Substitutions in a nanobody directed at a winged helix-turn-helix protein

The target is a winged helix-turn-helix domain-containing protein from the DPANN group.

Target sequence: MANYANNRSGIRASIRSKIIEIVENSDKPVSTLELASGIRRAWHSVNTQCLKLQLEGKINGFRVGNMNLWTAKAVQEKKV

Starting nanobody, numbered sequentially rather than by an antibody scheme: DVQLVESGGGLVQPGGSLRLSCAASESVIRGHNMAWYRQGPGEQRELVAVITTKDYPVYADSVKGRFTISRDNAKNMVYLLMSNLRPEDTAVYYCNRVNAGPWGQGTQVTVSS

Predicted starting complex, target first:
Amino acid sequence: MANYANNRSGIRASIRSKIIEIVENSDKPVSTLELASGIRRAWHSVNTQCLKLQLEGKINGFRVGNMNLWTAKAVQEKKV
Amino acid sequence: DVQLVESGGGLVQPGGSLRLSCAASESVIRGHNMAWYRQGPGEQRELVAVITTKDYPVYADSVKGRFTISRDNAKNMVYLLMSNLRPEDTAVYYCNRVNAGPWGQGTQVTVSS
């Protein structure tokens, strides 16, 4: 359960920002269904934004069976 | 010029095992979800397994419990260990980044008695 912002009780982040935050903080791929449930938005609205984010190169997506799964872009680790 | 080289295919009896390898350049593998796909005779290419940038594997239902995907970023390799092979696993197997082209030549896996 990620904290999307310090202001979740009073200020809504955009669907896009919430998608990115959840996906980046997850160790596993996140389905559109899981995202929609977590940000309390309609499946189609969330899926549309995921597709747009994928086209913009901000998240990665793939389909397995009937699920659309979303992952973060690679996270660069700093090297010594 | 092909940036991906699949290998390890062959002829095997049902119940047998094979390990497929995918050699690719760092620019292909680094920072990308990598996948194995397969294409059987007269069929469309289908996704078989994905390994994410966080090394999390995802499998098609048809291969869960029998196939294992892994990667070695230091060697720029992706692997598919296939066990308990069935005739329906017969296909050309391809490695690539998820949602990318171009494709390599693939490696033929034939499961036949």

All structures and binding effects described here are predicted by computation, and none has been measured.

1. N33T leaves predicted binding essentially unchanged, and the starting nanobody remains the parent, the best design so far. N33, in CDR1, forms a hydrogen bond with target T71, which the shorter threonine only grazes. Binder H32 meanwhile settles against target A74, a new contact that may offset the lost bond.

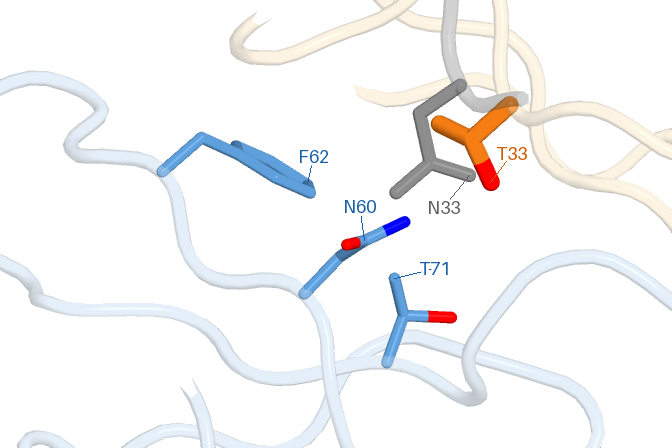
N33T beside target N60, F62 and T71, with the old side chain in gray, the new one in orange and target residues in blue. Throughout, dashed lines are the polar contacts of just the one model drawn; the discussion ignores those that don't recur across predictions.

2. V50Q gives a large predicted loss. In the parent, V50 of CDR2 rests against target F62, a strand residue, whereas the mutant cannot be placed reliably on the target. Glutamine is longer and more polar than valine, and its amide is probably ill suited to a close contact with a phenyl ring.

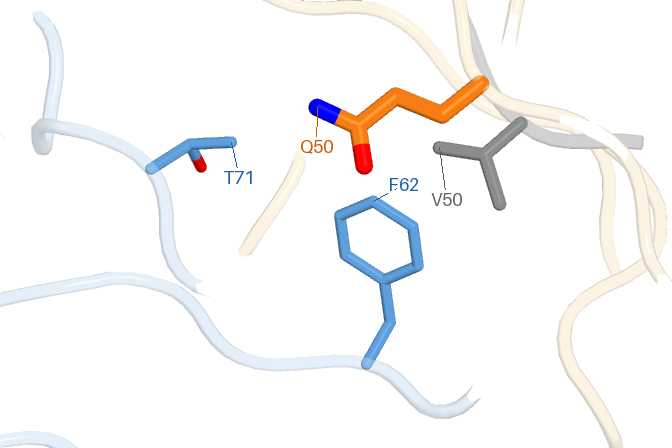
V50Q with target F62 and T71.

3. The V50H mutant is much less likely to bind, by the model. It also gives up the valine that meets target F62, and no dependable binding geometry emerges. Histidine can stack with aromatic rings, but its bulk and polarity appear to outweigh any such benefit here, so V50 stays.

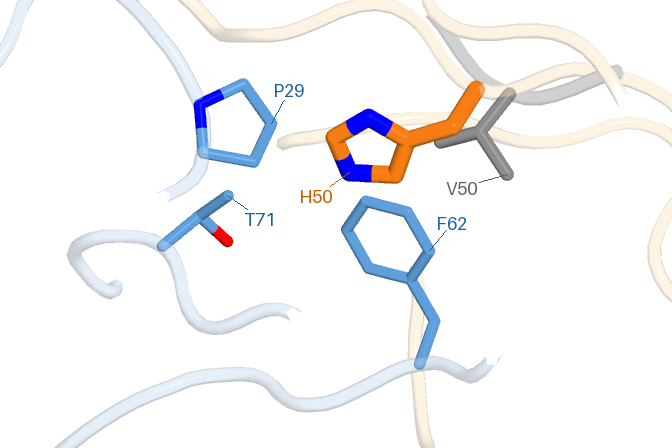
V50H with target P29, F62 and T71.

4. With T52Q/T53S, both in CDR2, the modelled interface deteriorates sharply. The parent's T52 lies against target P29, and T53 only brushes target A74. The mutant's placement is uncertain. Exchanging a compact threonine for a long glutamine beside the proline is a plausible cause, although the effects of the two substitutions cannot be separated.

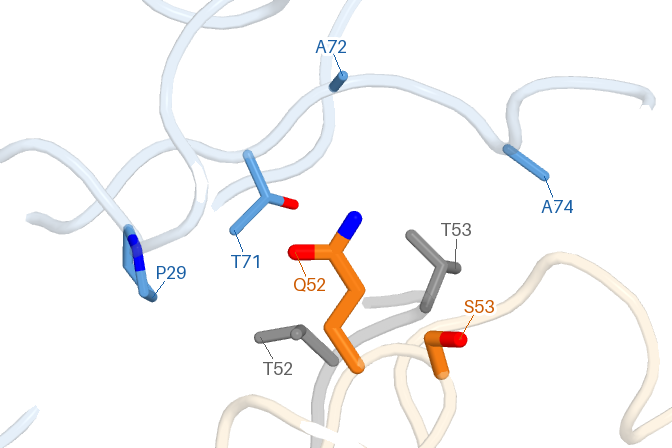
T52Q/T53S laid onto the parent's pose, with target P29, T71, A72 and A74.

5. Y56F is expected to have little effect on affinity and is not carried forward. At this CDR2 position, phenylalanine lies against target loop residues K28 and P29 just as tyrosine does. This suggests that the aromatic ring supplies the useful contact and that the hydroxyl adds little.

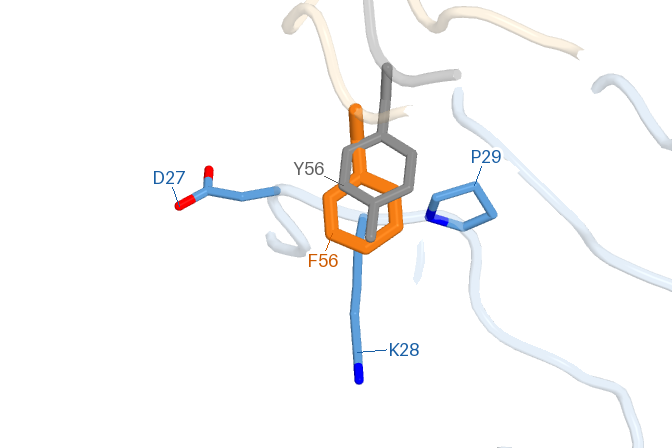
Y56F with target D27, K28 and P29.

6. V50S/T53V is expected to reduce affinity. These CDR2 substitutions replace the valine against target F62 and the threonine at the edge of target A74, and the mutant has no well-defined position on the target. Serine offers little nonpolar surface to a ring, which fits the other losses at binder position 50, but T53V may also contribute.

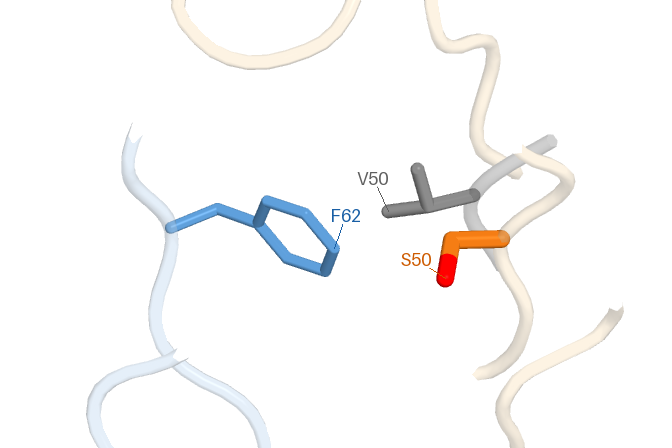
The V50S substitution with target F62.

7. V58L produces a large predicted loss. V58, in CDR2, nestles among target P29, F62 and V64, where a loop meets a strand, and with leucine the model finds no reliable arrangement of the complex. Both side chains are hydrophobic, so the difficulty is probably the greater length or different branching of leucine.

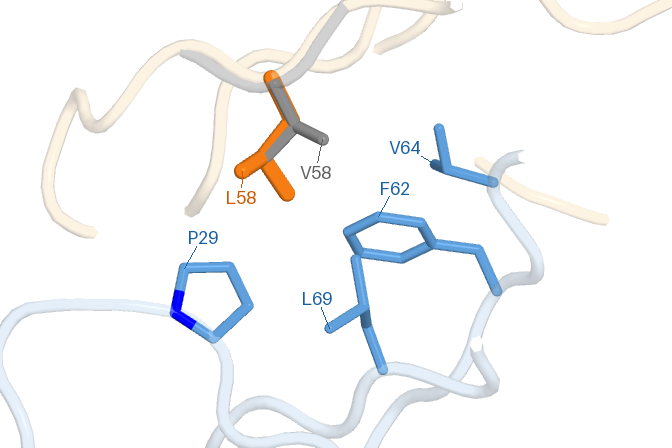
V58L laid onto the parent's pose, with target P29, F62, V64 and L69.

8. K54H/N99T makes the nanobody far less likely to bind, by the model. In the parent, K54 of CDR2 hydrogen-bonds to the backbone of target E24 and S26 and leans on D27, while N99 of CDR3 bonds to the backbone of target G61. The mutant's contacts cannot be assigned with confidence. Histidine lacks lysine's reach and threonine is shorter than asparagine, so either substitution could break these backbone bonds.

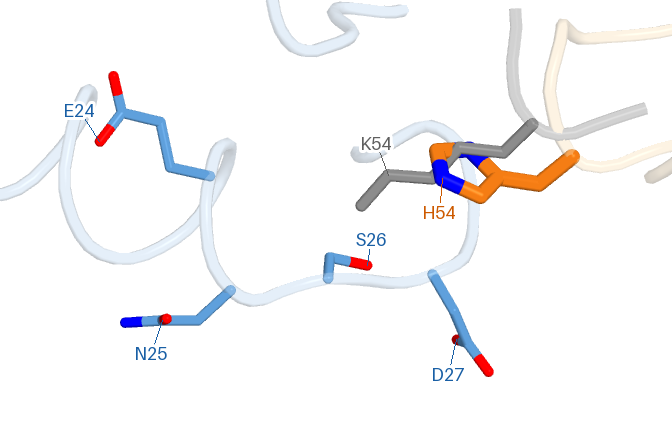
The K54H substitution with target E24, N25, S26 and D27.

9. Y59K is about neutral in the prediction, and the parent is retained. Tyrosine and lysine at this CDR2 position both make only glancing contact with target V64, which may explain why so large a chemical change is tolerated. Elsewhere, binder K54 no longer rests on target D27, without evident net cost.

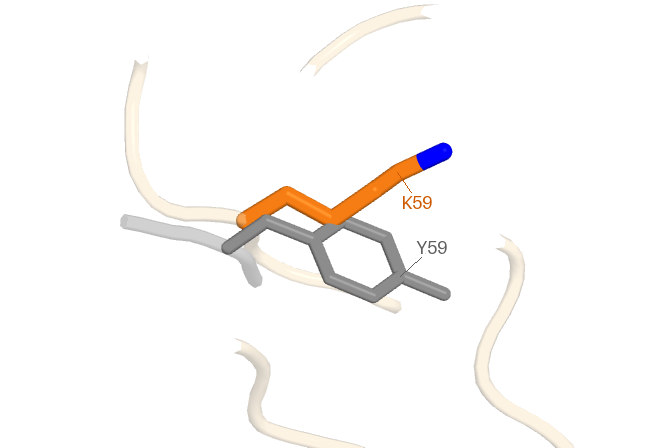
Y59K, with no target residue near enough to be drawn.

10. The modelled interface deteriorates with Y59E/N99D. Binder position 59 stays at the fringe of target V64, while in CDR3 the hydrogen bond from N99 to the backbone of target G61 gives way to a salt bridge between D99 and target K73. Aspartate lacks the amide's hydrogen-bond donor, and an ion pair may not repay the cost of shedding water. A penalty from the glutamate cannot be excluded.

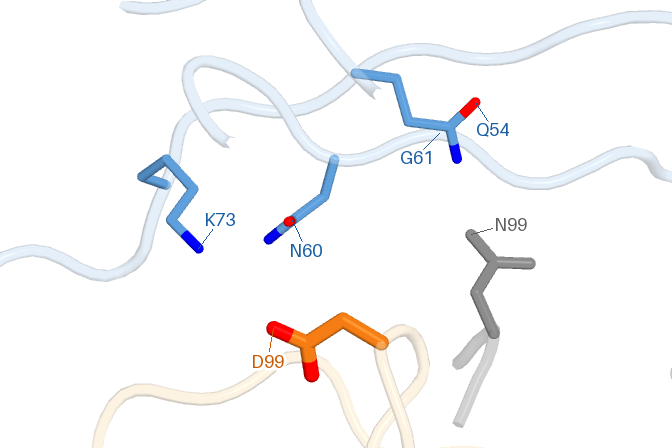
The N99D substitution with target Q54, N60, G61 and K73.

11. V50Y/Y56N is expected to reduce affinity greatly. CDR2 loses both the valine that meets target F62 and the ring that covers target K28 and P29, and no trustworthy pose is obtained. Tyrosine may be too bulky for the first site and asparagine too small and polar for the second, though neither is tested alone.

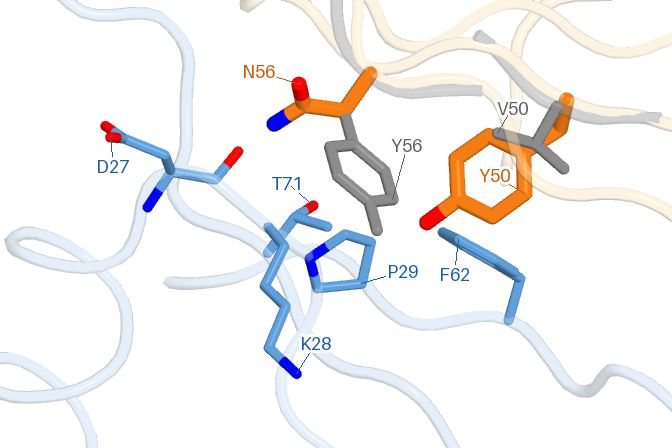
V50Y/Y56N laid onto the parent's pose, with target D27, K28, P29, F62 and T71.

12. V98Y results in a predicted loss. V98, in CDR3, contacts target F62, as binder V50 and V58 do, whereas the mutant's orientation on the target is unresolved. The space beside the phenylalanine may not accommodate a large, rigid ring with a polar tip.

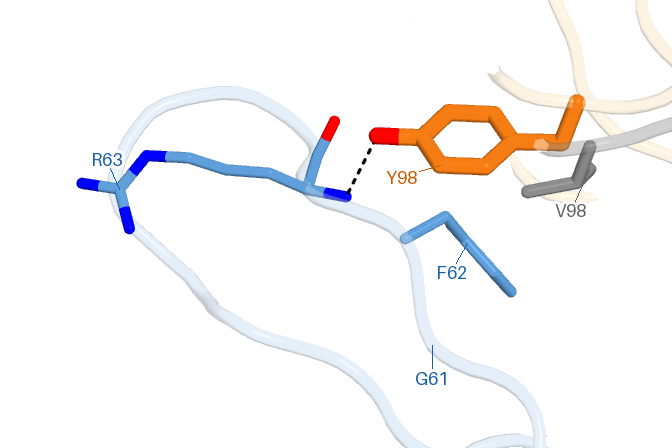
V98Y with target G61, F62 and R63.

13. For G31N/Y56L, the modelled interface deteriorates markedly. In the parent, G31 of CDR1 skims target A74 and Y56 of CDR2 covers target K28 and P29, but the mutant has no convincing docked position. Since phenylalanine is tolerated at position 56 and the mutants carrying leucine or asparagine fare poorly, a flat ring may be needed there. The loss of glycine's backbone freedom could matter as well.

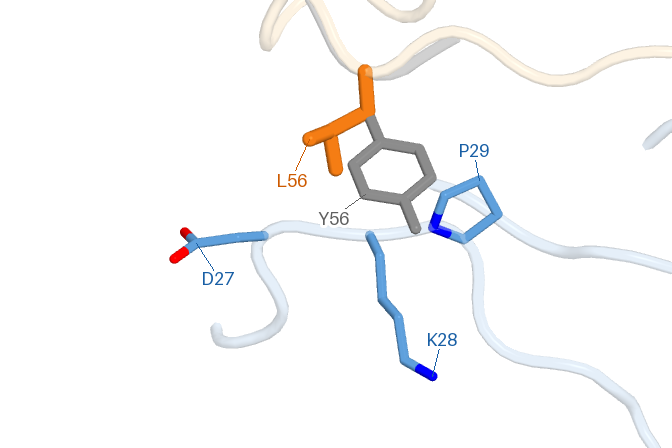
The Y56L substitution, with the mutant laid onto the parent's pose beside target D27, K28 and P29.

14. H32N/V98L gives a large predicted gain, and this mutant becomes the parent. In CDR1, H32 has no persistent contact with the target, whereas N32 sits against target A74. In CDR3, L98 keeps the valine's contact with target F62 and also reaches target N60. The neighboring polar contacts reorganize: binder N33 trades its hydrogen bond to target T71 for bonds to target N60 and the backbone of A72, and binder N99 also bonds to N60. Leucine, longer than valine yet more adaptable than tyrosine, may fill the space beside F62, while N32 may help seat CDR1. Neither substitution is isolated, so the gain belongs to the pair.

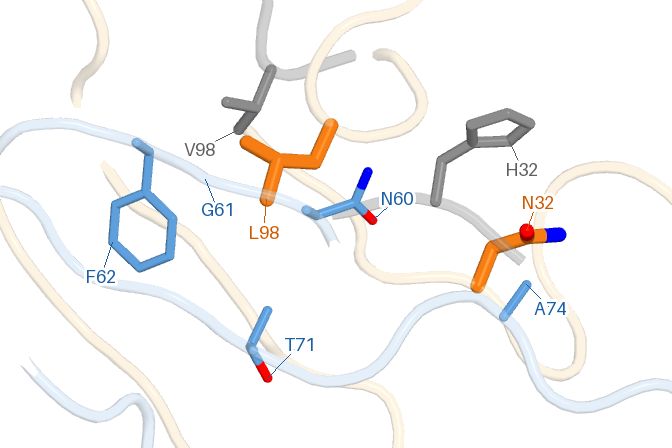
H32N/V98L with target N60, G61, F62, T71 and A74.

15. The R30K mutant is about as likely to bind as the new parent, by the model, and is not adopted. R30 of CDR1 hydrogen-bonds to target Q76 in the starting nanobody but has no stable partner on the target in this parent. Lysine keeps the positive charge and only grazes Q76, consistent with a peripheral role for this position.

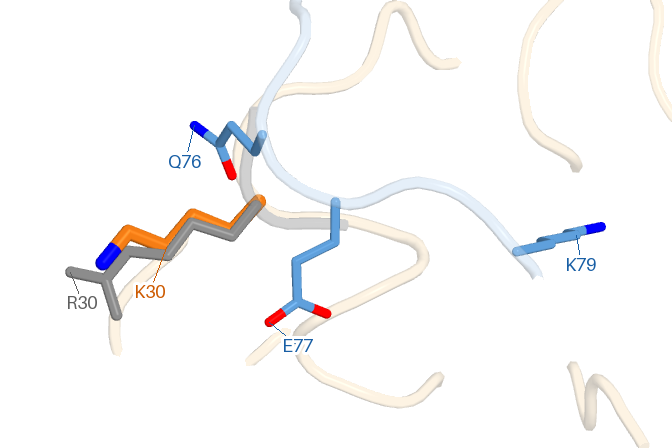
R30K with target Q76, E77 and K79.

16. G31R/L98D causes a large predicted loss. Position 31 of CDR1 remains marginal, brushing target A74 and Q76 in place of A74 and V75. In CDR3, D98 still meets target F62 but no longer lies against target N60. Binder N33 and N99 lose their hydrogen bonds to N60, and N33 leaves the backbone of target A72 and returns to T71. A short, charged side chain against the phenyl ring is the likelier cause of this reversal, although the arginine may share in it.

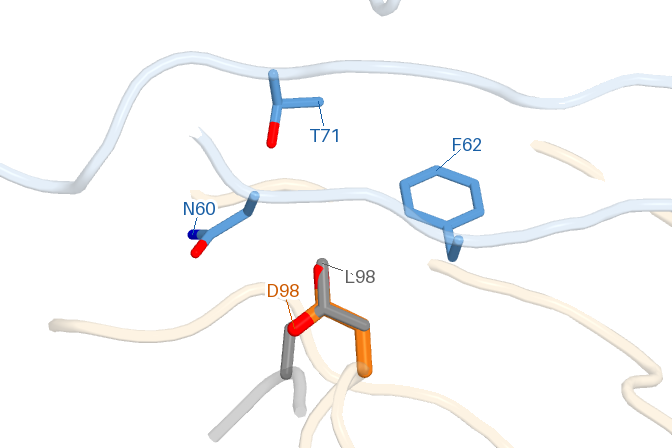
The L98D substitution with target N60, F62 and T71.

17. V58L, now in the H32N/V98L parent, is expected to reduce affinity. This time the complex remains well defined, with leucine touching target P29 and F62 just as the parent's valine does, so the contacts do not explain the result. The loss is milder than in mutant 7, but both backgrounds favor valine at this CDR2 position.

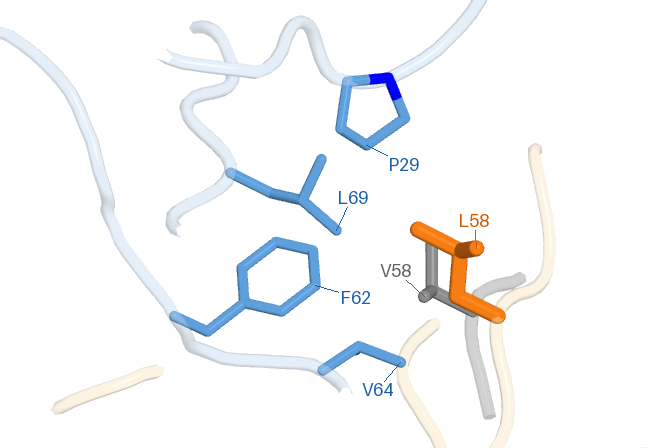
V58L with target P29, F62, V64 and L69.

18. With T53L the modelled interface improves, and the substitution is kept. T53 of CDR2 scarcely reaches target A74, whereas leucine lies along the target loop at A72, K73 and A74. The alanines and the aliphatic part of the lysine offer a nonpolar surface, which the longer hydrophobic side chain probably covers more fully.

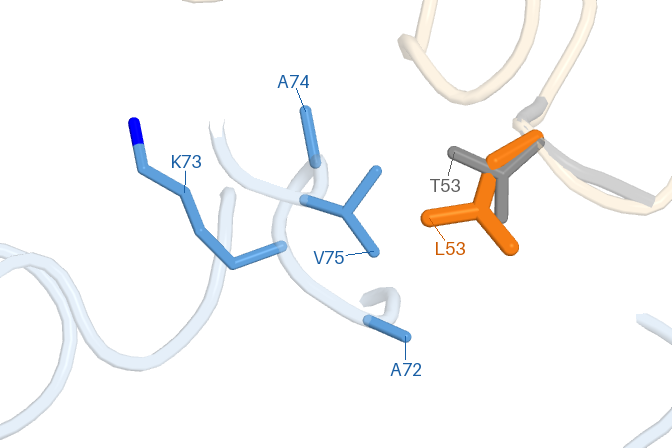
T53L with target A72, K73, A74 and V75.

The best design overall is H32N/T53L/V98L, which has a confidently modelled interface and shows a large predicted gain over the starting nanobody.

Final sequence: DVQLVESGGGLVQPGGSLRLSCAASESVIRGNNMAWYRQGPGEQRELVAVITLKDYPVYADSVKGRFTISRDNAKNMVYLLMSNLRPEDTAVYYCNRLNAGPWGQGTQVTVSS

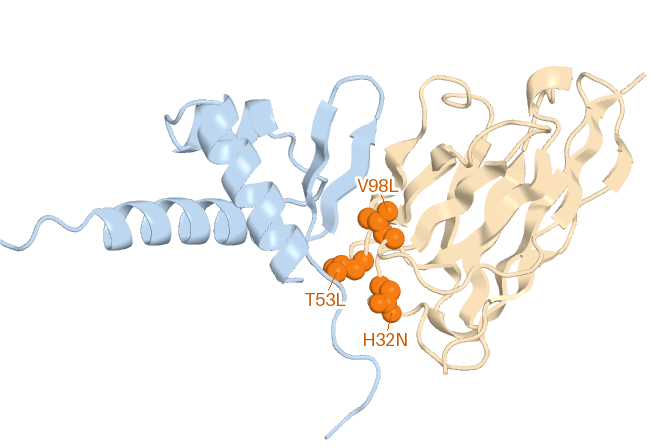
The whole final complex, with the target in pale blue, the nanobody in pale orange and the side chains that differ from the start as orange spheres.

Against this target, the predictions favor a binder that surrounds target F62 with aliphatic side chains of closely matched size: valines at positions 50 and 58 and leucine at 98, joined by framework L47. L98 is favored in combination with N32, a pairing that brings the amides of binder N33 and N99 into hydrogen bonds with target N60. On the target loop containing K28 and P29, the preferred arrangement is an aromatic ring at binder position 56, either tyrosine or phenylalanine, with the compact T52 alongside and K54 reaching the backbone of target E24 and S26. The target's A72 to A74 loop favors leucine at binder position 53. Binder positions 30 and 59 appear peripheral, and each accepts lysine.

The predictions disfavor polar or bulky residues at binder position 50, lengthening V58 to leucine, and tyrosine at 98. On the less direct evidence of double mutants, they also argue against a negative charge at 98 or 99, removing the ring at 56, and replacing T52 or K54.